# Side-chain swaps in an antibody Fv against a Planctomycetia transaminase

This site on adenosylmethionine--8-amino-7-oxononanoate transaminase from Planctomycetia posed a mixed chemical problem. Nonpolar side chains on a helix and several strands lay among acidic loops and a strand arginine, so a binder had to cover greasy surface while leaving charged and backbone groups with partners or access to water. All structures and outcomes here were computed, and none was confirmed by experiment.

Target sequence, possibly a single domain of the enzyme: MAAKLVGSITAISESGDLISDISHDQLADAPRDEKTTITCDEHRTLGIYPADHQQPEMTYVAVMGGSGFLELCIVGESAAAFLGIRPGAKVEISW

Starting Fv: VH: QVQLQESGPGLVKPSETLSLTCTVSGFSIGDSALHWVRQAPGKGLEWLGVIFLSGRIHYNTPFTSRLTISVDTSKNQFSLKLSSVTAADTAVYYCARWKGLVLDHWGQGTLVTVSS VL: EIVLTQSPDFQSVTPKEKVTITCRASQSVAFYLHWYQQKPDQSPKLLIKHTDKLESGIPSRFSGSGSGTDFTLTINSLEAEDAATYYCQQAHSMPPTFGQGTKLEIK

Folding the sequences together gives this model.
Amino acid sequence: MAAKLVGSITAISESGDLISDISHDQLADAPRDEKTTITCDEHRTLGIYPADHQQPEMTYVAVMGGSGFLELCIVGESAAAFLGIRPGAKVEISW
Amino acid sequence: QVQLQESGPGLVKPSETLSLTCTVSGFSIGDSALHWVRQAPGKGLEWLGVIFLSGRIHYNTPFTSRLTISVDTSKNQFSLKLSSVTAADTAVYYCARWKGLVLDHWGQGTLVTVSS
Amino acid sequence: EIVLTQSPDFQSVTPKEKVTITCRASQSVAFYLHWYQQKPDQSPKLLIKHTDKLESGIPSRFSGSGSGTDFTLTINSLEAEDAATYYCQQAHSMPPTFGQGTKLEIK
């Protein structure tokens, strides 16, 4: 049984992280491991990580950021620039 | 139209420094990460290093003591220097553009032979 | 570092047949697996990005599938121009790594 949650990118941080409107509370039932797929435009990643994750450089990760919303990040680089994603892009979380 | 072209000497003597330049057009160097990849004759692809949009440089571990990557943004060029070369460094050297988390455009490659 | 193992290393194939090439990663790379085609004396050419996204200008007979550790490149109806070496490459973690290559020759 697949579950699905949909939101959008609302802002880009100074470091280029993509900030969504999907809150921590909306994700309460979503697994944080690789059962969960995050899709935005043509890009997909697996799992949802805490803000203090230790993922390697260049890795595209979905993060529960300090903002209280799901963020899409590339470790050490700008996700917005590398992925070409702009505010308004649809974000889909499925498990 | 995105293009990358490698240039440099085709023959380098052992123990000397291999120097290559990649000239890019159709995009600004500051808009993408840029990689060096090499391929020994008849062998697979070996990643050497990258310069990211931020200016950070990362080298493949075996090369950290011998490899220098640099950029000249005013000329839309980035360069590779590999010191203390041996016959094992004989390869075709490619520069490639990293955008969208993929090497989407490659130069034509330049063969460098290390020989006495 | 993440090791990518391709299978087979080499295959002699007949035009019009379906060809399948596999790439297995030593640990999960999620969807960050790309396929490149390299013809003799040419640079690699991007075929499929992000597991299954066909690059612009690439014929629809090429397709990709998989996730995590197991990935497949498929050529549905092989053409003579498809004789080449095919590489998978992961972009999940530094350093980026390539599979050892799969060479296809036409009978």
């Amino acid at each position: 049984m697949a579950a699905k949650l949909v939101g959008s990118i609302t802002a880009i941080s100074e470091s280029g992280d993509l900030i969504s409107d999907i809150s921590h509370d909306q994700l309460a039932d979503a697994p944080r491991d690789e059962k969960t797929t995050i899709t935005c435009d043509e890009h997909r990643t697996l799992g949802i990580y805490p803000a203090d994750h230790q993922q390697p450089e260049m890795t595209y990760v979905a993060v529960m950021g300090g903002s209280g919303f799901l963020e899409l990040c590339i470790v050490g680089e700008s996700a917005a620039a590398f992925l070409g994603i702009r505010p308004g892009a649809k974000v889909e979380i499925s498990w | 139209q995105v293009q990358l072209q490698e240039s440099g000497p085709g023959l380098v003597k052992p123990s000397e420094t291999l120097s290559l330049t990649c000239t890019v057009s159709g995009f600004s160097i500051g808009d993408s990460a840029l990689h060096w990849v090499r391929q020994a004759p008849g062998k697979g692809l070996e990643w050497l290093g990258v310069i990211f949009l931020s200016g950070r440089i990362h080298y493949n571990t075996p090369f950290t003591s011998r490899l220098t990557i640099s950029v000249d943004t005013s000329k839309n060029q980035f360069s590779l220097k590999l010191s203390s070369v041996t016959a094992a460094d004989t390869a075709v050297y490619y520069c490639a553009r990293w955008k969208g988390l993929v090497l989407d455009h490659w130069g034509q490659g330049t063969l460098v032979t290390v020989s006495s | 570092e993440i090791v990518l193992t391709q299978s087979p290393d080499f295959q002699s194939v007949t035009p019009k047949e379906k060809v399948t090439i596999t790439c297995r990663a030593s640990q999960s790379v999620a969807f960050y697996l790309h396929w490149y085609q390299q013809k003799p004396d040419q640079s690699p050419k991007l075929l499929i990005k992000h597991t299954d996204k066909l690059e612009s200008g690439i014929p629809s007979r090429f397709s990709g599938s998989g996730s995590g550790t197991d990935f497949t490149l498929t050529i549905n109806s092989l053409e003579a121009e498809d004789a080449a070496t095919y590489y998978c490459q992961q972009a999940h973690s530094m350093p980026p790594t390539f599979g050892q290559g799969t060479k296809l020759e036409i009978k």

HC and LC denote the antibody's heavy and light chains, each numbered sequentially. Every step was compared with the parent sequence, the best design up to that point.

## Step 1: HC R56S

HC R56, in CDR-H2, formed salt bridges with target E57 and E77. Swapping it for serine left predicted binding about the same. The serine only grazed E77, and LC S93 lost contact with target P56. The bridges may have added little, as is common for charges exposed to water. The parent sequence was retained.

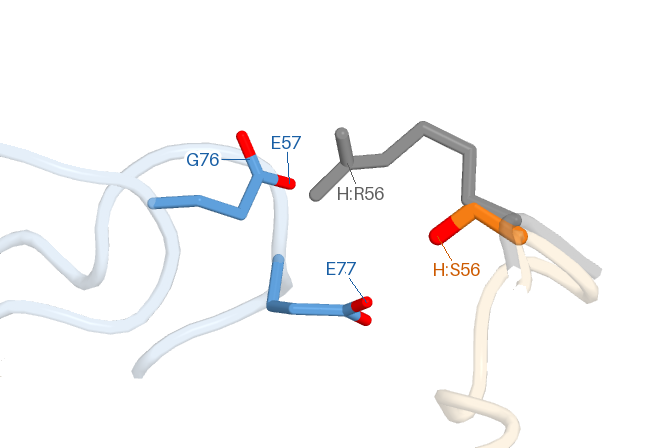
HC R56S is shown with the old side chain in gray, the new one in orange, and target E57, G76 and E77 in blue. Throughout, dashed lines are the polar contacts of just the one model drawn; some don't hold up in repeat predictions, and the text doesn't count them.

## Step 2: HC L53V

HC L53 in CDR-H2, which rested against F82 on the target helix, was shortened to valine. The variant came out level in the prediction and was not kept. Valine still reached F82, so a smaller nonpolar group apparently sufficed.

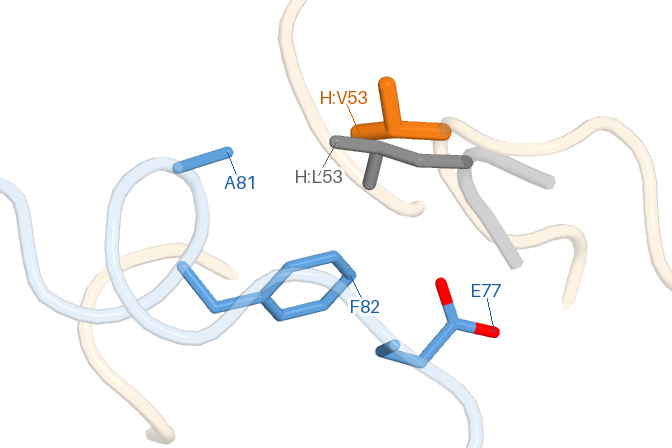
HC L53V is shown beside target E77, A81 and F82.

## Step 3: HC L53I and HC L101H

HC L53, next to target F82, became isoleucine, while HC L101 in CDR-H3, nestled among target Y60, I74 and L83, became histidine. The pair underperformed in silico and was dropped.

The isoleucine met target A81. The histidine hydrogen-bonded to the target M58 backbone and touched I74 and F82, but no longer Y60 or L83. A polar ring in a nonpolar patch was a plausible cost, although neither swap was tested alone.

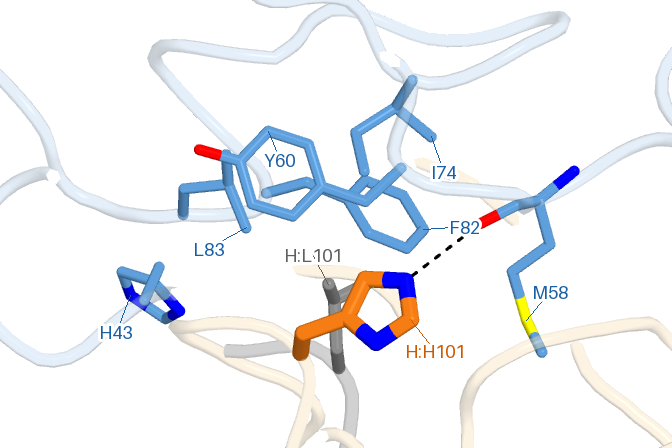
HC L101H is shown among target H43, M58, Y60, I74, F82 and L83.

## Step 4: HC F52Y, HC L53W and LC Y32W

Three side chains were enlarged. In CDR-H2, HC F52 had contacted target E77 and F82, and HC L53 had shared F82. In CDR-L1, LC Y32 had hydrogen-bonded to the target R44 backbone and leaned on target Y60.

Predicted binding was far weaker, and the parent sequence stood. The complex could not be modelled reliably, so no contacts were available to explain the loss.

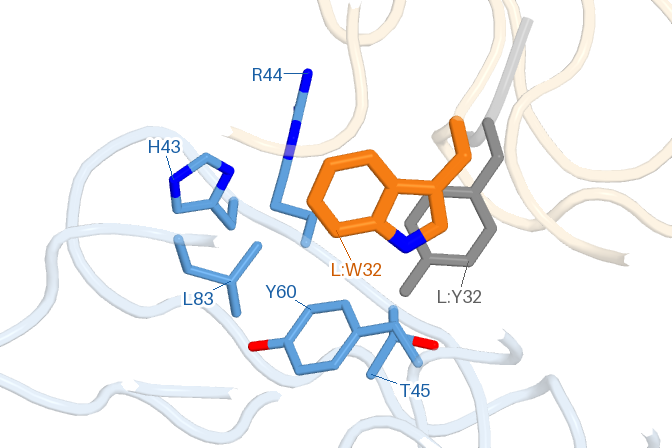
LC Y32W is shown with target H43, R44, T45, Y60 and L83.

## Step 5: LC M94A and LC P96L

Both swaps fell in CDR-L3, where LC M94 lay against target E57 and M58, and LC P96 against M58. The variant came out far ahead in the prediction and became the parent sequence.

LC A94 formed a backbone-to-backbone hydrogen bond with target E57, while LC L96 only brushed M58. The heavy chain's contacts shifted too: HC V50 and H58 met target M58, HC A33 and L53 left target F82, and HC S54 lost its hydrogen bond to target E77. Removing a long methionine and a rigid proline may have let the loop settle against the target backbone, but their contributions were not separated.

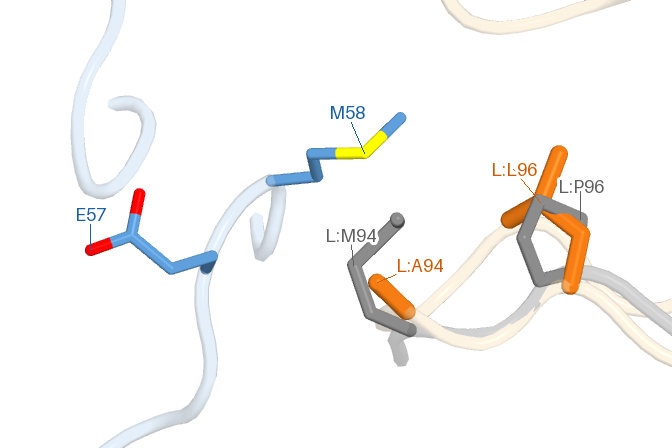
LC M94A and LC P96L are shown with target E57 and M58.

## Step 6: LC A30L

LC A30 in CDR-L1, whose methyl group touched L46 on a target strand, was swapped for leucine. This underperformed by a wide margin in silico and was discarded. Leucine reached the same L46 and no new partner, while HC V50 lost target M58. The extra bulk probably disturbed how the Fv sat, though the contacts alone did not explain so large a loss.

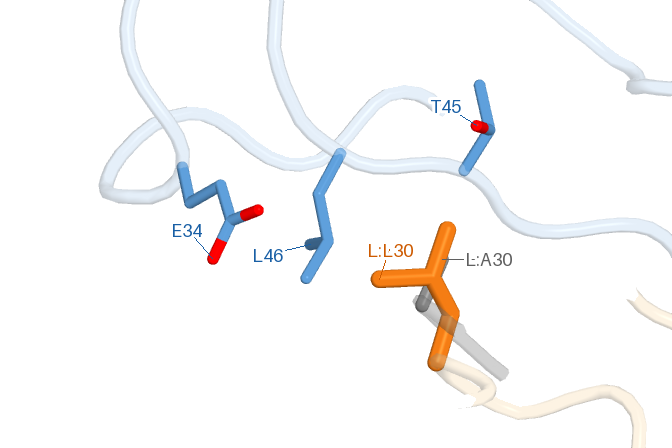
LC A30L is shown near target E34, T45 and L46.

## Step 7: HC F52W, LC H50N and LC D52Q

HC F52 now lay against target M58, E77 and F82. In CDR-L2, the LC H50 backbone hydrogen-bonded to target R44, with which LC D52 formed a salt bridge. With all three swapped, the design fell far behind in the prediction and was set aside.

Tryptophan kept the phenylalanine's partners, but LC N50 and Q52 made only glancing contact. HC V50 and H58 also left target M58. Losing the hold on R44 may have outweighed a new salt bridge from LC K53 to target E42 and renewed heavy-chain contacts with F82.

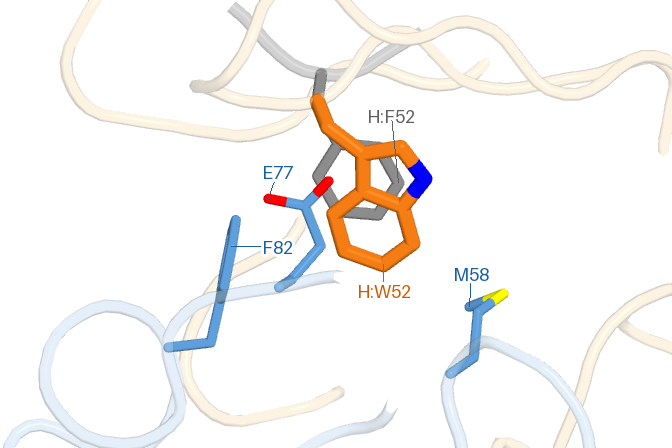
HC F52W is shown against target M58, E77 and F82.

## Step 8: LC Y32Q

In the parent sequence, LC Y32 hydrogen-bonded to target H43 and rested on target Y60. The glutamine variant outperformed it in silico and was carried forward.

LC Q32 hydrogen-bonded to the target R44 backbone, while LC A30 gained contact with target T45 and LC F31 with target T37. A slimmer, flexible polar side chain probably allowed CDR-L1 to lie closer to the strands.

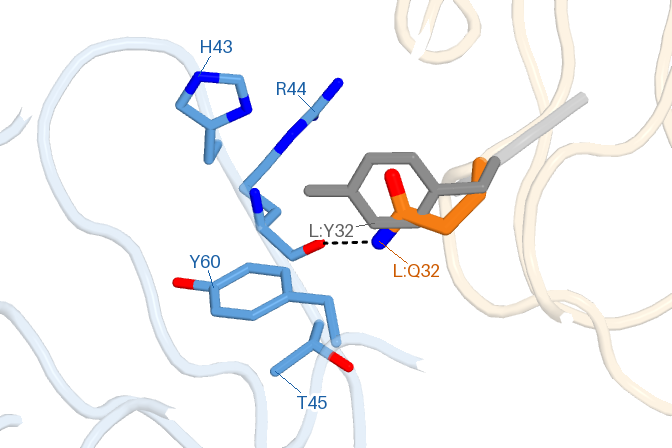
LC Y32Q is shown with target H43, R44, T45 and Y60.

## Step 9: HC A33N

HC A33 in CDR-H1, which scarcely reached target F82, became asparagine. Predicted binding hardly moved, so the parent sequence stayed. The asparagine met F82, HC S54 regained its bond to target E77, and LC A94 reached target M58. These gains were perhaps offset as HC V50 and H58 left M58 and HC R56 stopped resting against target G76.

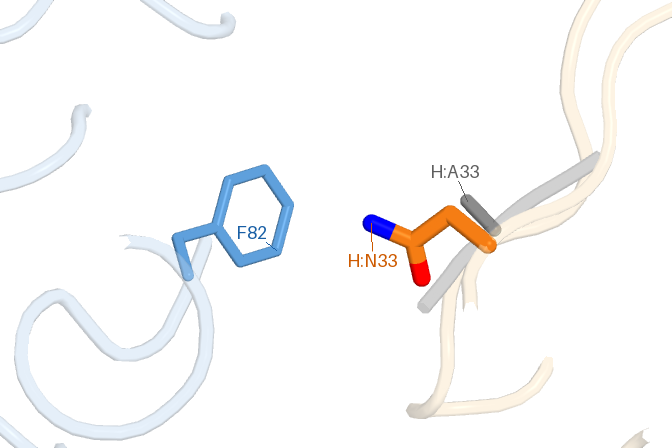
HC A33N is shown next to target F82.

## Step 10: HC F52H, LC F31S and LC D52N

These swaps replaced HC F52, on target M58, E77 and F82; LC F31, spread across target T37, R44, T45 and L46; and LC D52, paired with target R44. The result was much weaker predicted binding, and the variant was rejected. No dependable binding arrangement emerged. Removing both a ring and a countercharge from around R44 was a possible cause, but no single swap could be blamed.

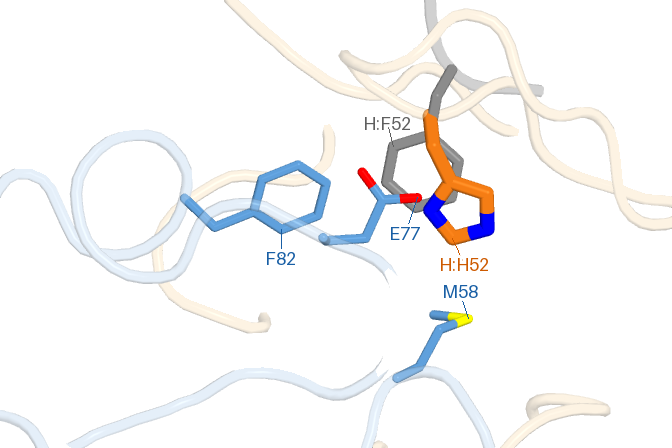
HC F52H is shown with target M58, E77 and F82.

## Step 11: HC G30W

Tryptophan replaced HC G30, a CDR-H1 residue in marginal contact with target A81. The variant tied with the parent sequence in silico and was not adopted. HC L101 gained contact with target I74, but the new ring found no lasting partner, suggesting that it lay outside the interface.

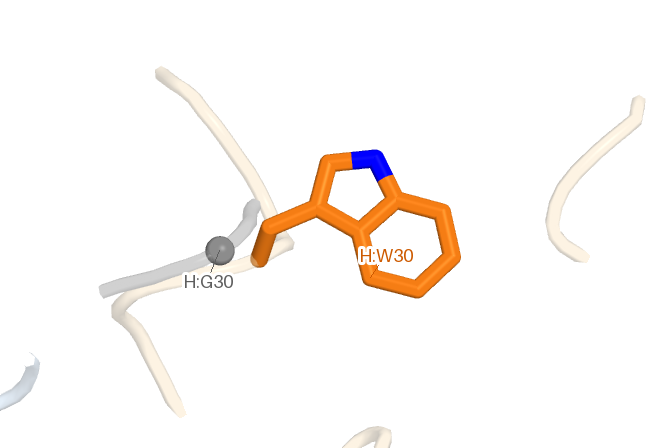
HC G30W is shown with no target residue close enough to be drawn.

## Step 12: HC G100N and LC F31Q

HC G100 in CDR-H3 shared a backbone-to-backbone hydrogen bond with target F82, and LC F31 covered target T37 and R44 through L46. Swapping both put the design far behind in the prediction, and neither swap was kept.

HC N100 preserved the backbone bond and added hydrogen bonds to target E42 and H43. LC Q31 held only target R44 and L46, and contacts from LC A30, LC H50 and HC V50 were lost. The new polar bonds apparently could not replace the aromatic cover, although losing glycine's flexibility may also have mattered.

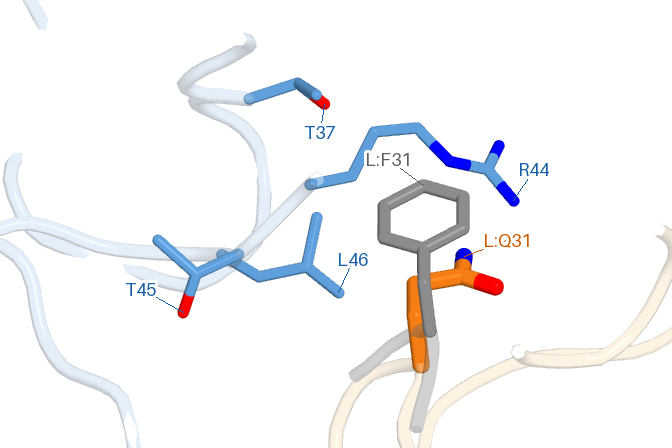
LC F31Q is shown over target T37, R44, T45 and L46.

## Step 13: HC F52N and HC S54F

HC F52, in contact with target M58, E77 and F82, became asparagine, and HC S54, at the edge of E77, became phenylalanine. Predicted binding was essentially unchanged, and the parent sequence remained.

HC N52 hydrogen-bonded to target E77, which lost its salt bridge with HC R56, and HC F54 found no stable partner. HC A33 took up target F82, while LC A94 and L96 replaced HC V50 and H58 on target M58. Other residues thus seemed able to cover for the missing ring.

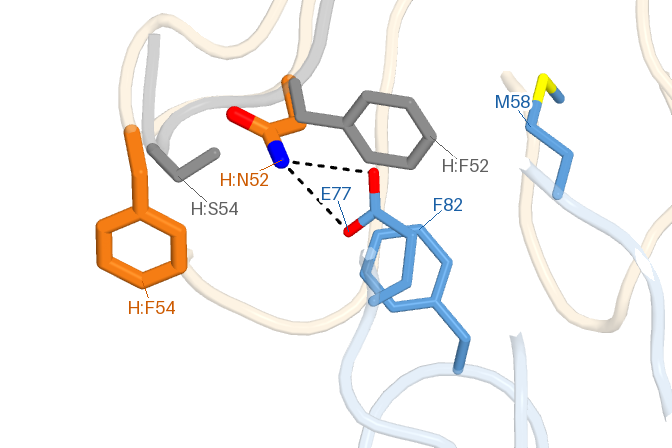
HC F52N and HC S54F are shown near target M58, E77 and F82.

## Step 14: HC V50E

HC V50 in CDR-H2, which touched target M58, was swapped for glutamate. The variant came out neither ahead nor behind in the prediction and was not retained. Glutamate kept the contact, perhaps through its methylene groups. HC F52 lost M58, and framework residue LC K49 gained a salt bridge with target E42.

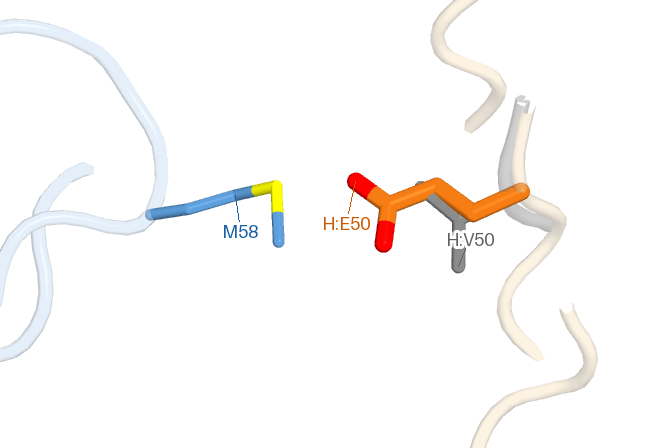
HC V50E is shown beside target M58.

## Step 15: HC A33N, HC W98M and LC T51A

Before these swaps, HC A33 skimmed target F82, HC W98 in CDR-H3 lay against target M58 and F82, and LC T51 in CDR-L2 just reached target R44. Predicted binding was stronger, and all three were carried forward.

HC M98 kept M58, HC N33 settled against F82, and LC A51 had no consistent contact. HC L53 met target A81, and HC S54 and H58 hydrogen-bonded to target E77 and E57, respectively. HC V50, H58 and R56 gave up the same packing as in step 9. Because HC A33N alone had been neutral, the gain required at least one of the other swaps. The flexible methionine may have made room for CDR-H2 to engage the acidic loops.

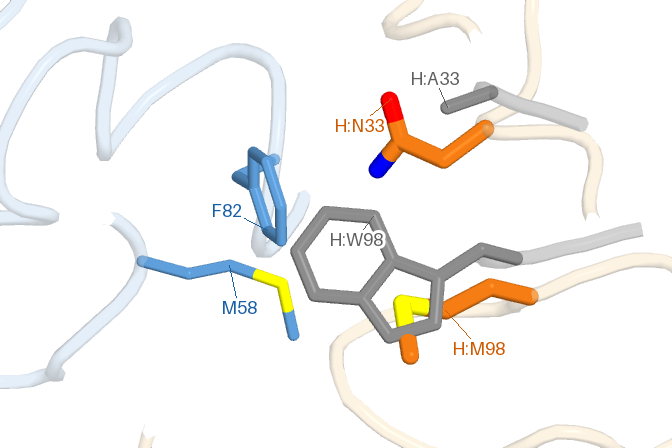
HC W98M and HC A33N are shown with target M58 and F82.

## The resulting Fv

The best design overall carried HC A33N and W98M with LC Y32Q, T51A, M94A and P96L. It far outperformed the starting Fv in silico, and its interface was predicted with confidence.

Final sequence: VH: QVQLQESGPGLVKPSETLSLTCTVSGFSIGDSNLHWVRQAPGKGLEWLGVIFLSGRIHYNTPFTSRLTISVDTSKNQFSLKLSSVTAADTAVYYCARMKGLVLDHWGQGTLVTVSS VL: EIVLTQSPDFQSVTPKEKVTITCRASQSVAFQLHWYQQKPDQSPKLLIKHADKLESGIPSRFSGSGSGTDFTLTINSLEAEDAATYYCQQAHSAPLTFGQGTKLEIK

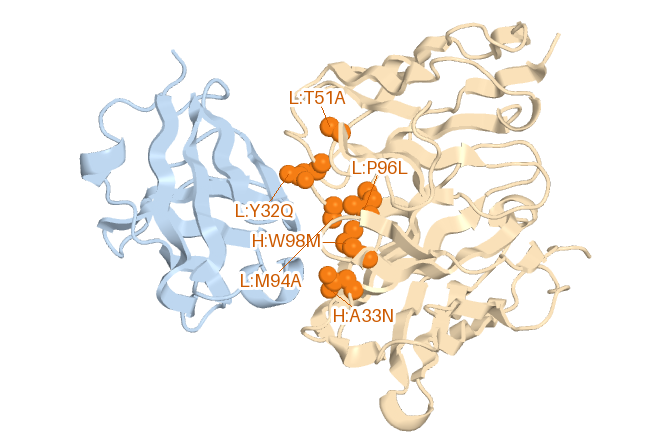
The whole final complex is shown with the target in pale blue, the binder in pale orange, and side chains that differ from the start as orange spheres.

## What the predictions favored

Along the target strand from R44 to L46, the predictions favored a small side chain at LC 30, an aromatic ring at LC 31 and a slim hydrogen-bonding one at LC 32, with LC D52 and the LC H50 backbone holding target R44. At target E57 and M58, they favored a small LC 94 that bonded through its backbone, together with leucine at LC 96 and methionine at HC 98. Nonpolar HC L101 covered target I74, F82 and L83, and HC N33 also met F82. CDR-H2 supplied polar partners for target E57 and E77 but tolerated several swaps.

The clearest thing to avoid was bulk at LC 30. Designs also fell behind in the prediction when they lost the LC F31 ring or the LC D52 charge, placed histidine at HC 101, or enlarged HC 52, HC 53 and LC 32 together, although each of those cautions rested on combined swaps.